Researcher: The target is the bacterial ATP-dependent Clp protease adapter protein ClpS.

Target sequence: MSNEISRVKSPAVIQQKAAEKLKLPKRFKVLLLNDDYTPMDFVIIVLQKYFFKEYSQAVKIMLDVHQKGRAICGVYTRDIAETKVALVNDFAKQHEHPLLCKMEESDIN

Starting minibinder sequence: MSKKERDRYRNWRLLRLIEKFLKKMNISVLEELLRSFREDRKELRKRKDYKALRGIDYIYKLILKVYKEKVKKERRKQ

This is the structural model for those sequences.
């Protein structure tokens, strides 16, 4: 009745090795996810306050979130992206909105 | 009601909510939105991504509708 779990290299170890080989700082996309409850005005406030978007740019990204289900708010190094994700999620929680901010590794082209 | 009909109804309700929001915006913001969505449409045409192009057209047409209504209202005030 025991579960056997095979040992695998952790994703963090694999990711660290790739970064060392490339010698380039990794970039991360910061995204907002659509939900049915967060007011449109609140999303715009977040985009202006934490991503420094001008009003028209913020409205455009908010509409992209609705149309596409998610939209990129900016691309940053890991430490900056982690900080923005935490700040946005804490801000949304403080105002009792379910808005969710996430980060994903960006492709280097 | 079929799944297809439920998805259409939900999308129609969402577009109505977006329309009410857009009606709060001044003409200059609507013009900037139209320009921005036109650039997206141009890029999607280049890539021949016609599915995404159809998806964006609903929002573009809605912005254009609200813009035209606001321009018409501004003329009547003069």
């Amino acid at each position: 009745m025991s579960n056997e779990i095979s040992r695998v290299k952790s994703p963090a170890v694999i990711q660290q090795k790739a970064a060392e080989k490339l010698k380039l700082p990794k970039r991360f996309k910061v995204l907002l996810l659509n939900d049915d409850y967060t007011p449109m005005d609140f999303v715009i406030i977040v985009l202006q306050k934490y991503f420094f978007k001008e009003y028209s740019q913020a409205v455009k990204i908010m509409l992209d979130v609705h149309q596409k289900g998610r939209a990129i708010c900016g691309v940053y190094t890991r430490d900056i992206a982690e900080t923005k994700v935490a700040l946005v999620n804490d801000f949304a929680k403080q105002h009792e909105h379910p808005l969710l901010c996430k980060m994903e590794e960006s492709d280097i082209n | 009601m079929s799944k297809k009909e439920r998805d259409r109804y939900r999308n129609w309700r969402l577009l109505r909510l977006i329309e009410k929001f857009l009606k709060k915006m001044n003409i200059s913001v609507l013009e900037e939105l139209l320009r921005s969505f036109r650039e997206d449409r141009k890029e999607l045409r280049k890539r021949k991504d016609y599915k995404a192009l159809r998806g964006i057209d609903y929002i573009y047409k809605l912005i254009l509708k609200v813009y035209k209504e606001k321009v018409k209202k501004e003329r009547r005030k003069q």

All structures and binding effects here are model predictions, and experiments might show something different.

The first variant makes L14W and D40G in the binder. What happens?

Modeller: Binder Leu14 only grazes target His66, while binder Asp40 forms a salt bridge with target Lys60, close to the target's similarly charged Asp64. Predicted affinity is much lower, so the starting design remains the template. The variant has no reliable binding pose. Losing the salt bridge, putting flexible glycine in a helix and adding bulky tryptophan could each contribute.

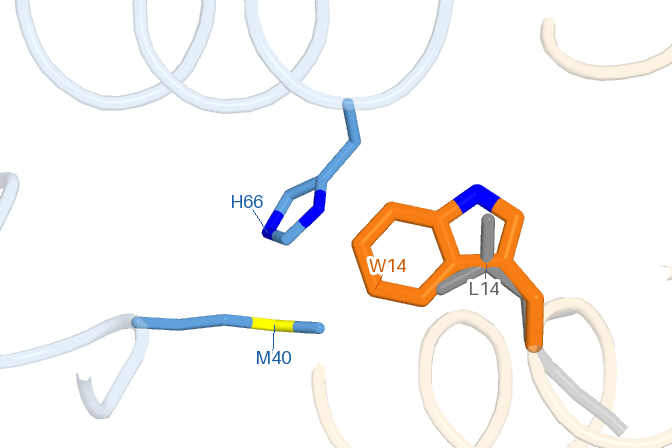
L14W is overlaid on the earlier pose near target Met40 and His66, with the old side chain gray, the new one orange and target residues blue. These views use one predicted model apiece and draw its polar contacts as dashes; some don't hold up in repeat predictions, and the text doesn't count them.

Researcher: What about R8K with I59V?

Modeller: Binder Arg8, in helix 1, has no lasting target contact, and Ile59, in helix 3, rests against target Gln67. The modelled interaction gets weaker, and neither substitution is kept. Lys8 stays out of contact and Val59 still meets Gln67, but binder Glu32 loses its hydrogen bond to target Ser56. That loss may matter, though its link to these substitutions is unclear.

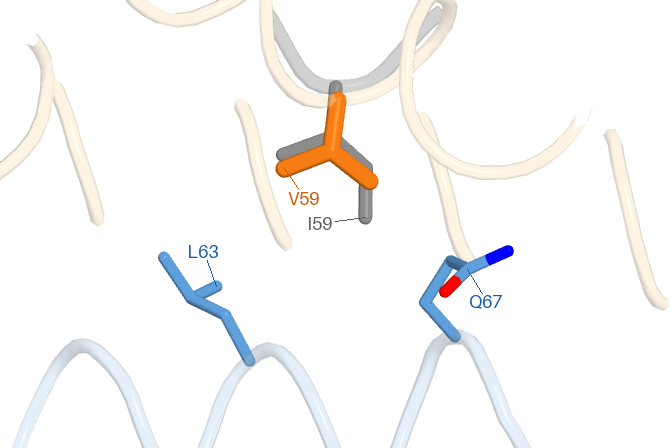
I59V is shown with target Leu63 and Gln67.

Researcher: How does I18L with D40N fare?

Modeller: Binder Ile18, in helix 1, lies against target Met40 and Leu63, and Asp40, in helix 2, pairs with target Lys60. Predicted affinity is far lower, and the template stands. The binder can no longer be placed with confidence. Asparagine has roughly aspartate's shape without its charge, which suggests the charge matters, but leucine's different branching could also disturb the hydrophobic fit.

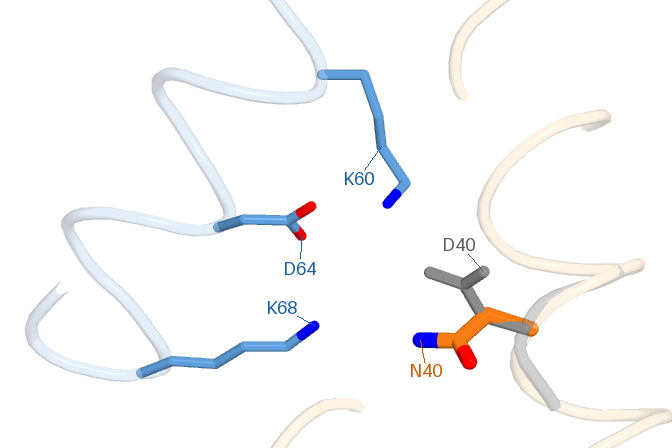
D40N is overlaid on the earlier pose beside target Lys60, Asp64 and Lys68.

Researcher: And two tyrosines in helix 2, V29Y and S36Y?

Modeller: Binder Val29 touches target Tyr55, and binder Ser36 touches target Lys60. Predicted affinity is about the same, so the template stays. Tyr29 keeps its neighbour and adds a backbone hydrogen bond to target Ser56, while Tyr36 spreads over target Ser56, Gln57 and Lys60. Binder Glu32 also comes near target Glu54, and that repulsion may offset the added contacts.

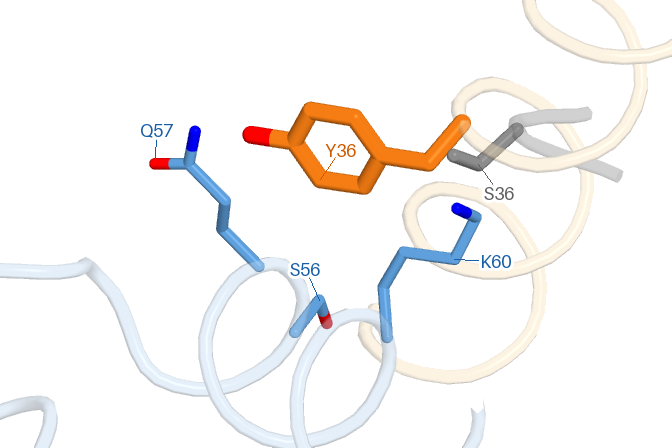
S36Y appears with target Ser56, Gln57 and Lys60.

Researcher: What do D7G and R38K do?

Modeller: Neither binder Asp7, in helix 1, nor Arg38, in helix 2, touches the target consistently. The modelled interaction gets stronger, and this variant becomes the template. The new residues make no steady contact either, so the contacts do not explain the gain.

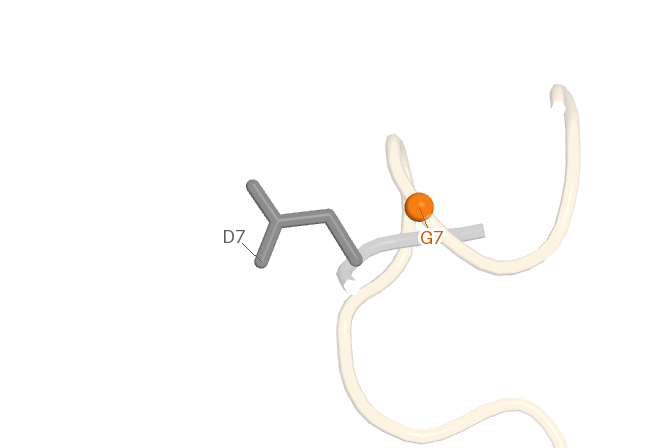
D7G is shown with no target residue near enough to draw.

Researcher: What follows from S36A alone?

Modeller: Binder Ser36 sits against target Lys60. With alanine there, predicted affinity is higher, and the substitution is carried forward. Ala36 keeps that contact, and elsewhere binder Lys24 gains a salt bridge to target Asp41. Alanine favors a helix more than serine does and suits the hydrocarbon stem of lysine, so it may steady this part of helix 2.

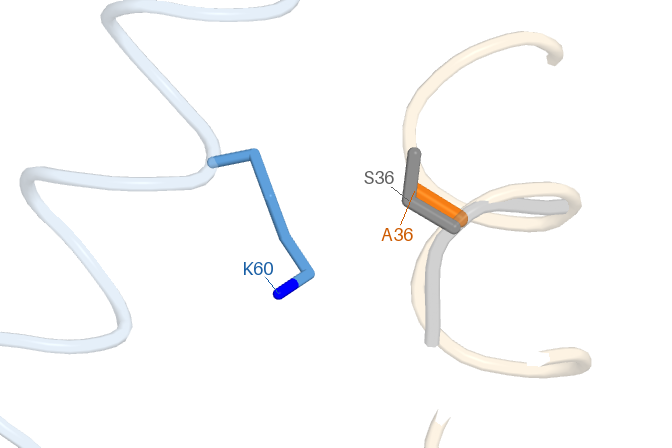
S36A is shown next to target Lys60.

Researcher: Suppose helix 1 takes L14Q and L17K.

Modeller: In this template, binder Leu14 leans on target His66, and binder Leu17 just brushes target Met40. The pair strengthens the modelled interaction, and both join the template. Gln14 hydrogen bonds to His66, while Lys17 remains marginal. The Lys24 salt bridge disappears, as does binder Ile59's contact with target Gln67, so neither seems essential. A polar partner may suit the histidine better than leucine does, though the two substitutions are not separated.

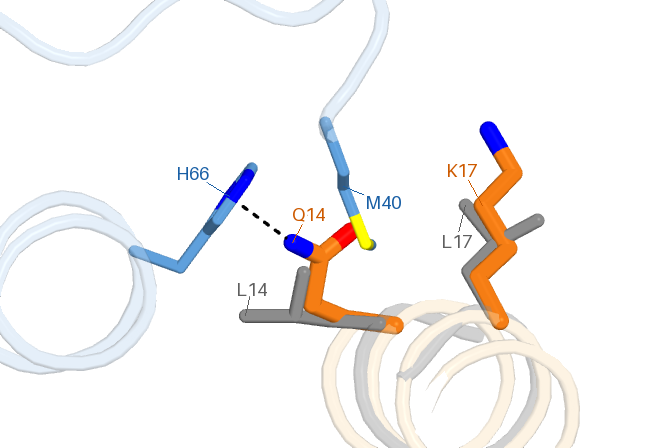
L14Q and L17K appear with target Met40 and His66.

Researcher: What is the effect of I56T?

Modeller: Binder Ile56, in helix 3, scarcely reaches target Gln67. Predicted affinity is essentially unchanged, and the template keeps isoleucine. Threonine makes the same faint contact, probably too peripheral for its added polarity to count.

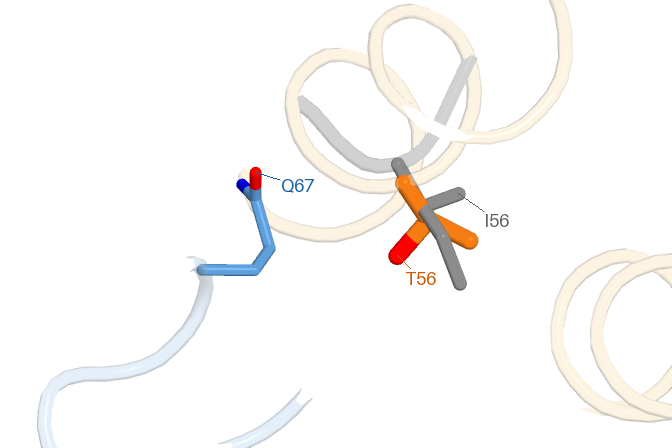
I56T is shown near target Gln67.

Researcher: And D40F by itself?

Modeller: Binder Asp40 still bridges to target Lys60, with target Asp64 nearby. The modelled interaction gets much weaker, and the substitution is dropped. No dependable pose emerges. Here the loss belongs to position 40 alone: a large aromatic ring cannot pair with the lysine's charge and probably fits this charged patch poorly.

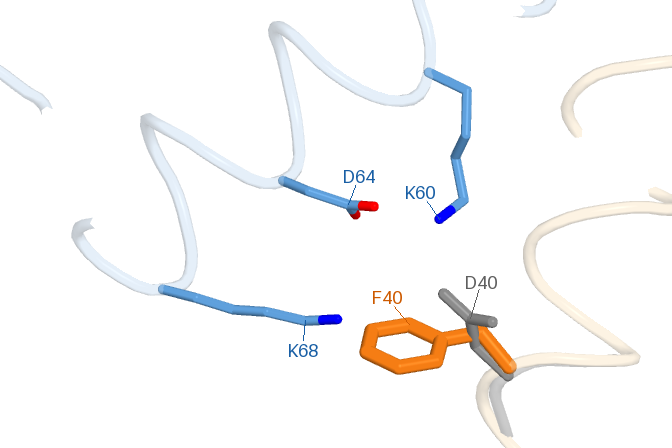
D40F is laid onto the earlier pose with target Lys60, Asp64 and Lys68.

Researcher: How about L33Y with D40E?

Modeller: Binder Leu33, in helix 2, nestles against target Val59, Lys60 and Leu63, and binder Asp40 pairs with that same lysine. Predicted affinity is much lower, leaving the template as it is. The bound arrangement becomes uncertain even though glutamate preserves the charge. Tyrosine may be too large and polar for the leucine's site, or glutamate's extra length may misplace the charge.

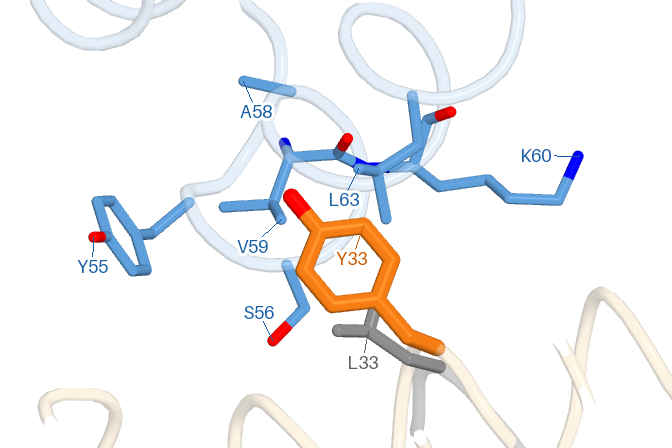
L33Y is overlaid on the earlier pose among target Tyr55, Ser56, Ala58, Val59, Lys60 and Leu63.

Researcher: What comes of K51A and G55A in helix 3?

Modeller: Binder Lys51 has no regular target partner, and binder Gly55 lightly touches target Gln67. This variant has lower predicted affinity and is set aside. Ala51 is also out of contact and Ala55 only skims Gln67, so the contacts offer no explanation.

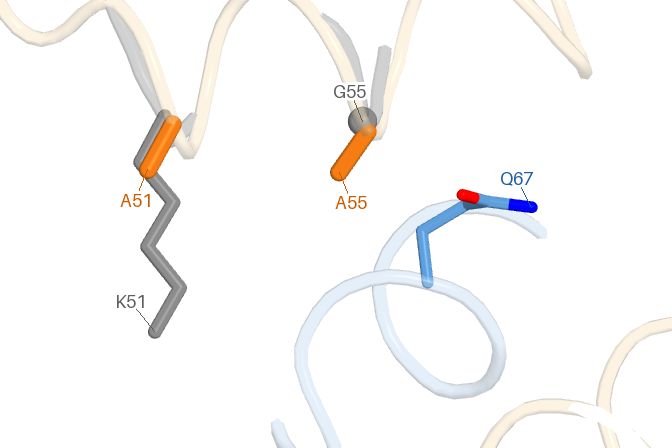
G55A and K51A are shown with target Gln67.

Researcher: What if V29N is combined with I56Y?

Modeller: Binder Val29 now lies against target Tyr55 and Ser56, while binder Ile56 grazes target Gln67. The modelled interaction weakens, so the template is unchanged. Asn29 retains the Tyr55 contact and hydrogen bonds to Ser56. Binder Tyr56 hydrogen bonds to target Lys60, Asp64 and Lys68, also resting on Lys68. These bonds may not repay the cost of removing water from polar groups, and the tyrosine might compete with binder Asp40 for Lys60.

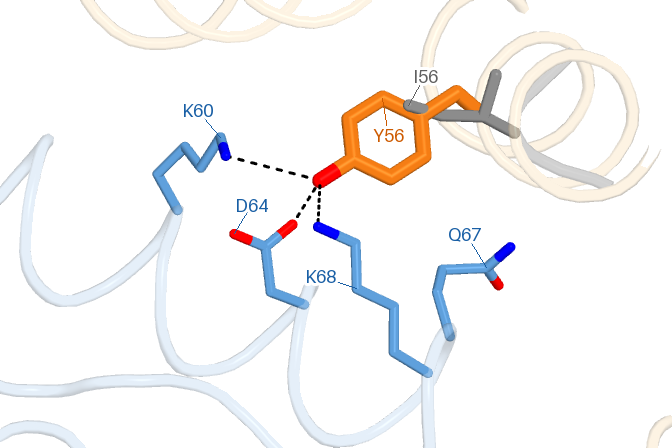
I56Y appears with target Lys60, Asp64, Gln67 and Lys68.

Researcher: How do M25L and E32D compare with the template?

Modeller: Binder Met25, in the loop after helix 1, touches target Tyr55. Binder Glu32, in helix 2, sits against target Ser56 and hydrogen bonds to it. Predicted affinity is higher, making this the new template. Leu25 and Asp32 preserve those same contacts. Shorter, less flexible side chains may give up less freedom on binding, although either substitution could account for the gain.

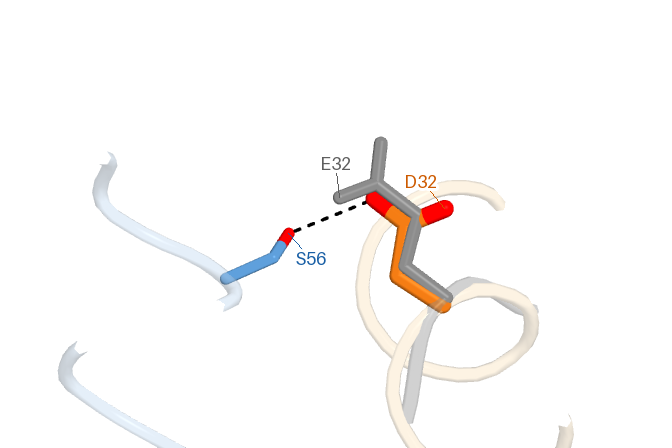
E32D is shown beside target Ser56.

Researcher: What happens with Q14H and F21N?

Modeller: Binder Gln14 now hydrogen bonds to Asp36 in a target loop. Binder Phe21, also in helix 1, fits against target Met40, Ile44, Val59 and Met62. The modelled interaction becomes far weaker, and neither substitution is retained. The variant finds no convincing placement. Small, polar asparagine probably cannot replace an aromatic ring on that hydrophobic patch, though the histidine may contribute too.

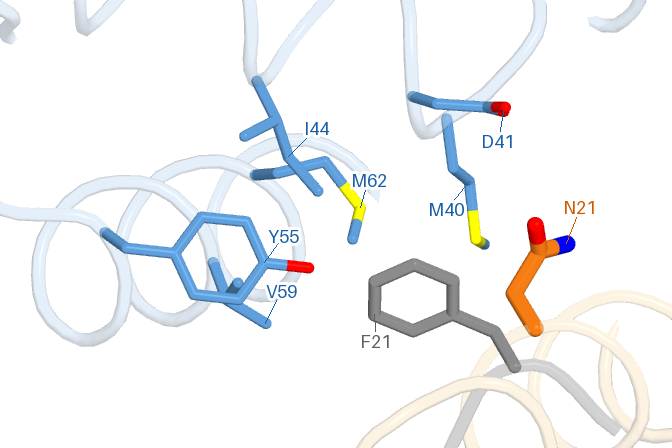
F21N is laid onto the earlier pose with target Met40, Asp41, Ile44, Tyr55, Val59 and Met62.

Researcher: And L22I together with D40Q?

Modeller: Binder Leu22, in helix 1, has a glancing contact with target Leu63, and binder Asp40 has its salt bridge to target Lys60. Predicted affinity is lower, so the template holds. Ile22 has no steady contact, while Gln40 hydrogen bonds to Lys60. A neutral hydrogen bond may only partly replace the charge pair, but position 22 could share the blame.

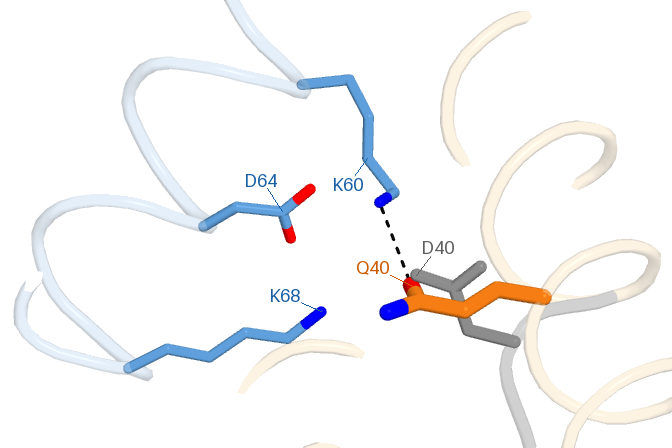
D40Q is shown with target Lys60, Asp64 and Lys68.

Researcher: What does Q14K with D40A give?

Modeller: The template's Gln14 hydrogen bonds to target Asp36, and its Asp40 pairs with target Lys60. The result is a much weaker modelled interaction, and the variant is discarded. Lys14 forms a salt bridge with Asp36 and touches target His66, and binder Ile59 regains target Gln67, but Ala40 hardly reaches Lys60. The new salt bridge apparently cannot make up for the lost one.

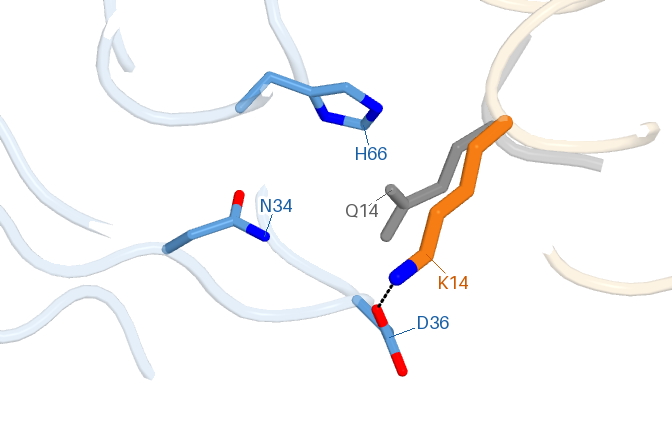
Q14K appears with target Asn34, Asp36 and His66.

Researcher: What about I56T paired with Y58R?

Modeller: In the current template, Ile56 and Tyr58 of helix 3 both rest on target Gln67. Predicted affinity hardly moves, and the pair is not adopted. Thr56 only brushes Gln67, Arg58 makes no lasting contact, and binder Gly55 loses its backbone hydrogen bond to Gln67. Meanwhile, binder Lys17 settles against target Met40 and binder Ile59 against Gln67, which may compensate.

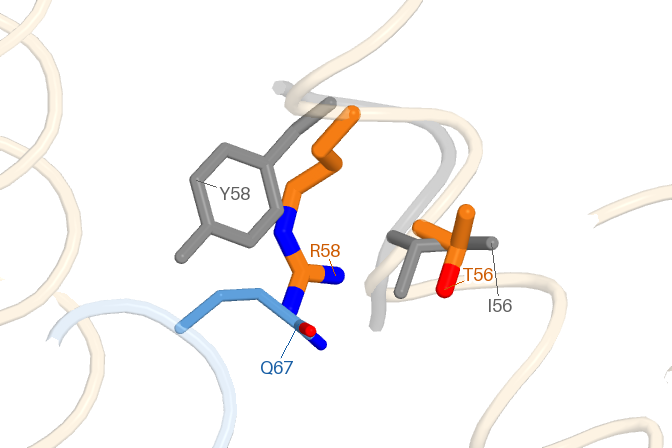
I56T and Y58R are shown near target Gln67.

Researcher: How does helix 2 respond to L33F and F37L?

Modeller: Binder Leu33 contacts target Val59, Lys60 and Leu63, and binder Phe37, a turn along, shares the latter two. Predicted affinity is far lower, so the template keeps both. The variant has no well-defined pose. Since the swap preserves overall composition, the shape at each position probably matters beyond hydrophobicity alone.

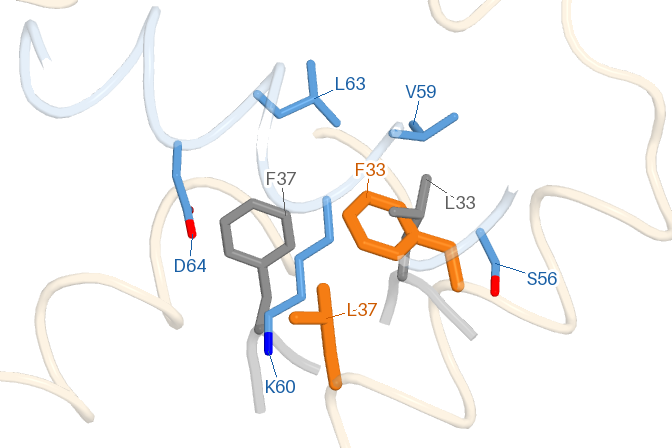
L33F and F37L are overlaid on the earlier pose with target Ser56, Val59, Lys60, Leu63 and Asp64.

Researcher: And F37I with Y58N?

Modeller: Binder Phe37 covers target Lys60 and Leu63, while binder Tyr58 meets target Gln67. The modelled interaction gets weaker, and the substitutions are not kept. Ile37 reaches Lys60 but not Leu63, and Asn58 has no stable contact. Reduced hydrophobic coverage is a plausible cause, especially as the Y58R variant loses the same tyrosine with little net effect.

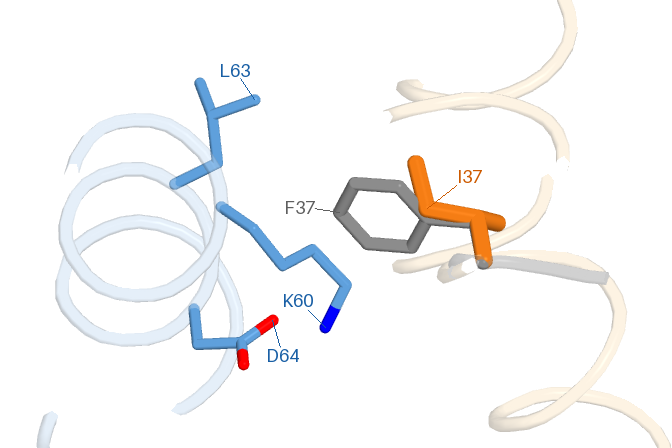
F37I is shown with target Lys60, Leu63 and Asp64.

Researcher: Which design comes out best overall?

Modeller: It is the template carrying D7G, L14Q, L17K, M25L, E32D, S36A and R38K. Its predicted affinity is much higher than the starting design's, and its interface is modelled with confidence.

Final sequence: MSKKERGRYRNWRQLRKIEKFLKKLNISVLEDLLRAFKEDRKELRKRKDYKALRGIDYIYKLILKVYKEKVKKERRKQ

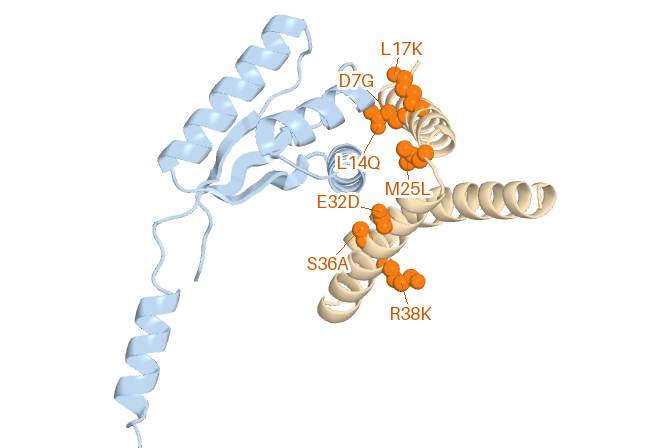
The whole final complex has the target in pale blue and the binder in pale orange, with side chains that differ from the start as orange spheres.

Researcher: So what does this target want from a binder?

Modeller: The predictions favor a closely fitted hydrophobic centre: an aromatic ring at binder position 21 against target Met40, Ile44, Val59 and Met62, with leucine at 33 and phenylalanine at 37 over the target's Val59, Lys60 and Leu63 patch. Beside it, they favor aspartate at binder position 40 to pair with target Lys60, despite nearby Asp64. Every variant replacing that aspartate has lower predicted affinity, although only D40F isolates the position.

Around this centre, the predictions favor alanine at binder position 36 against Lys60. With less certainty about each residue's share, they also favor binder Leu25 and Val29 on target Tyr55, binder Asp32 bonding to target Ser56, and a polar Gln14 near target Asp36, which also forms a salt bridge with binder Arg10. The helix 3 contacts with target Gln67 appear more interchangeable.

The predictions argue against a small polar residue at binder position 21, aromatic bulk at 33 and smaller side chains at 37, though each warning comes from paired substitutions. Extra hydrogen bonds or salt bridges at the rim do not reliably raise predicted affinity, so the favored designs keep the hydrophobic fit and the salt bridge to target Lys60 intact.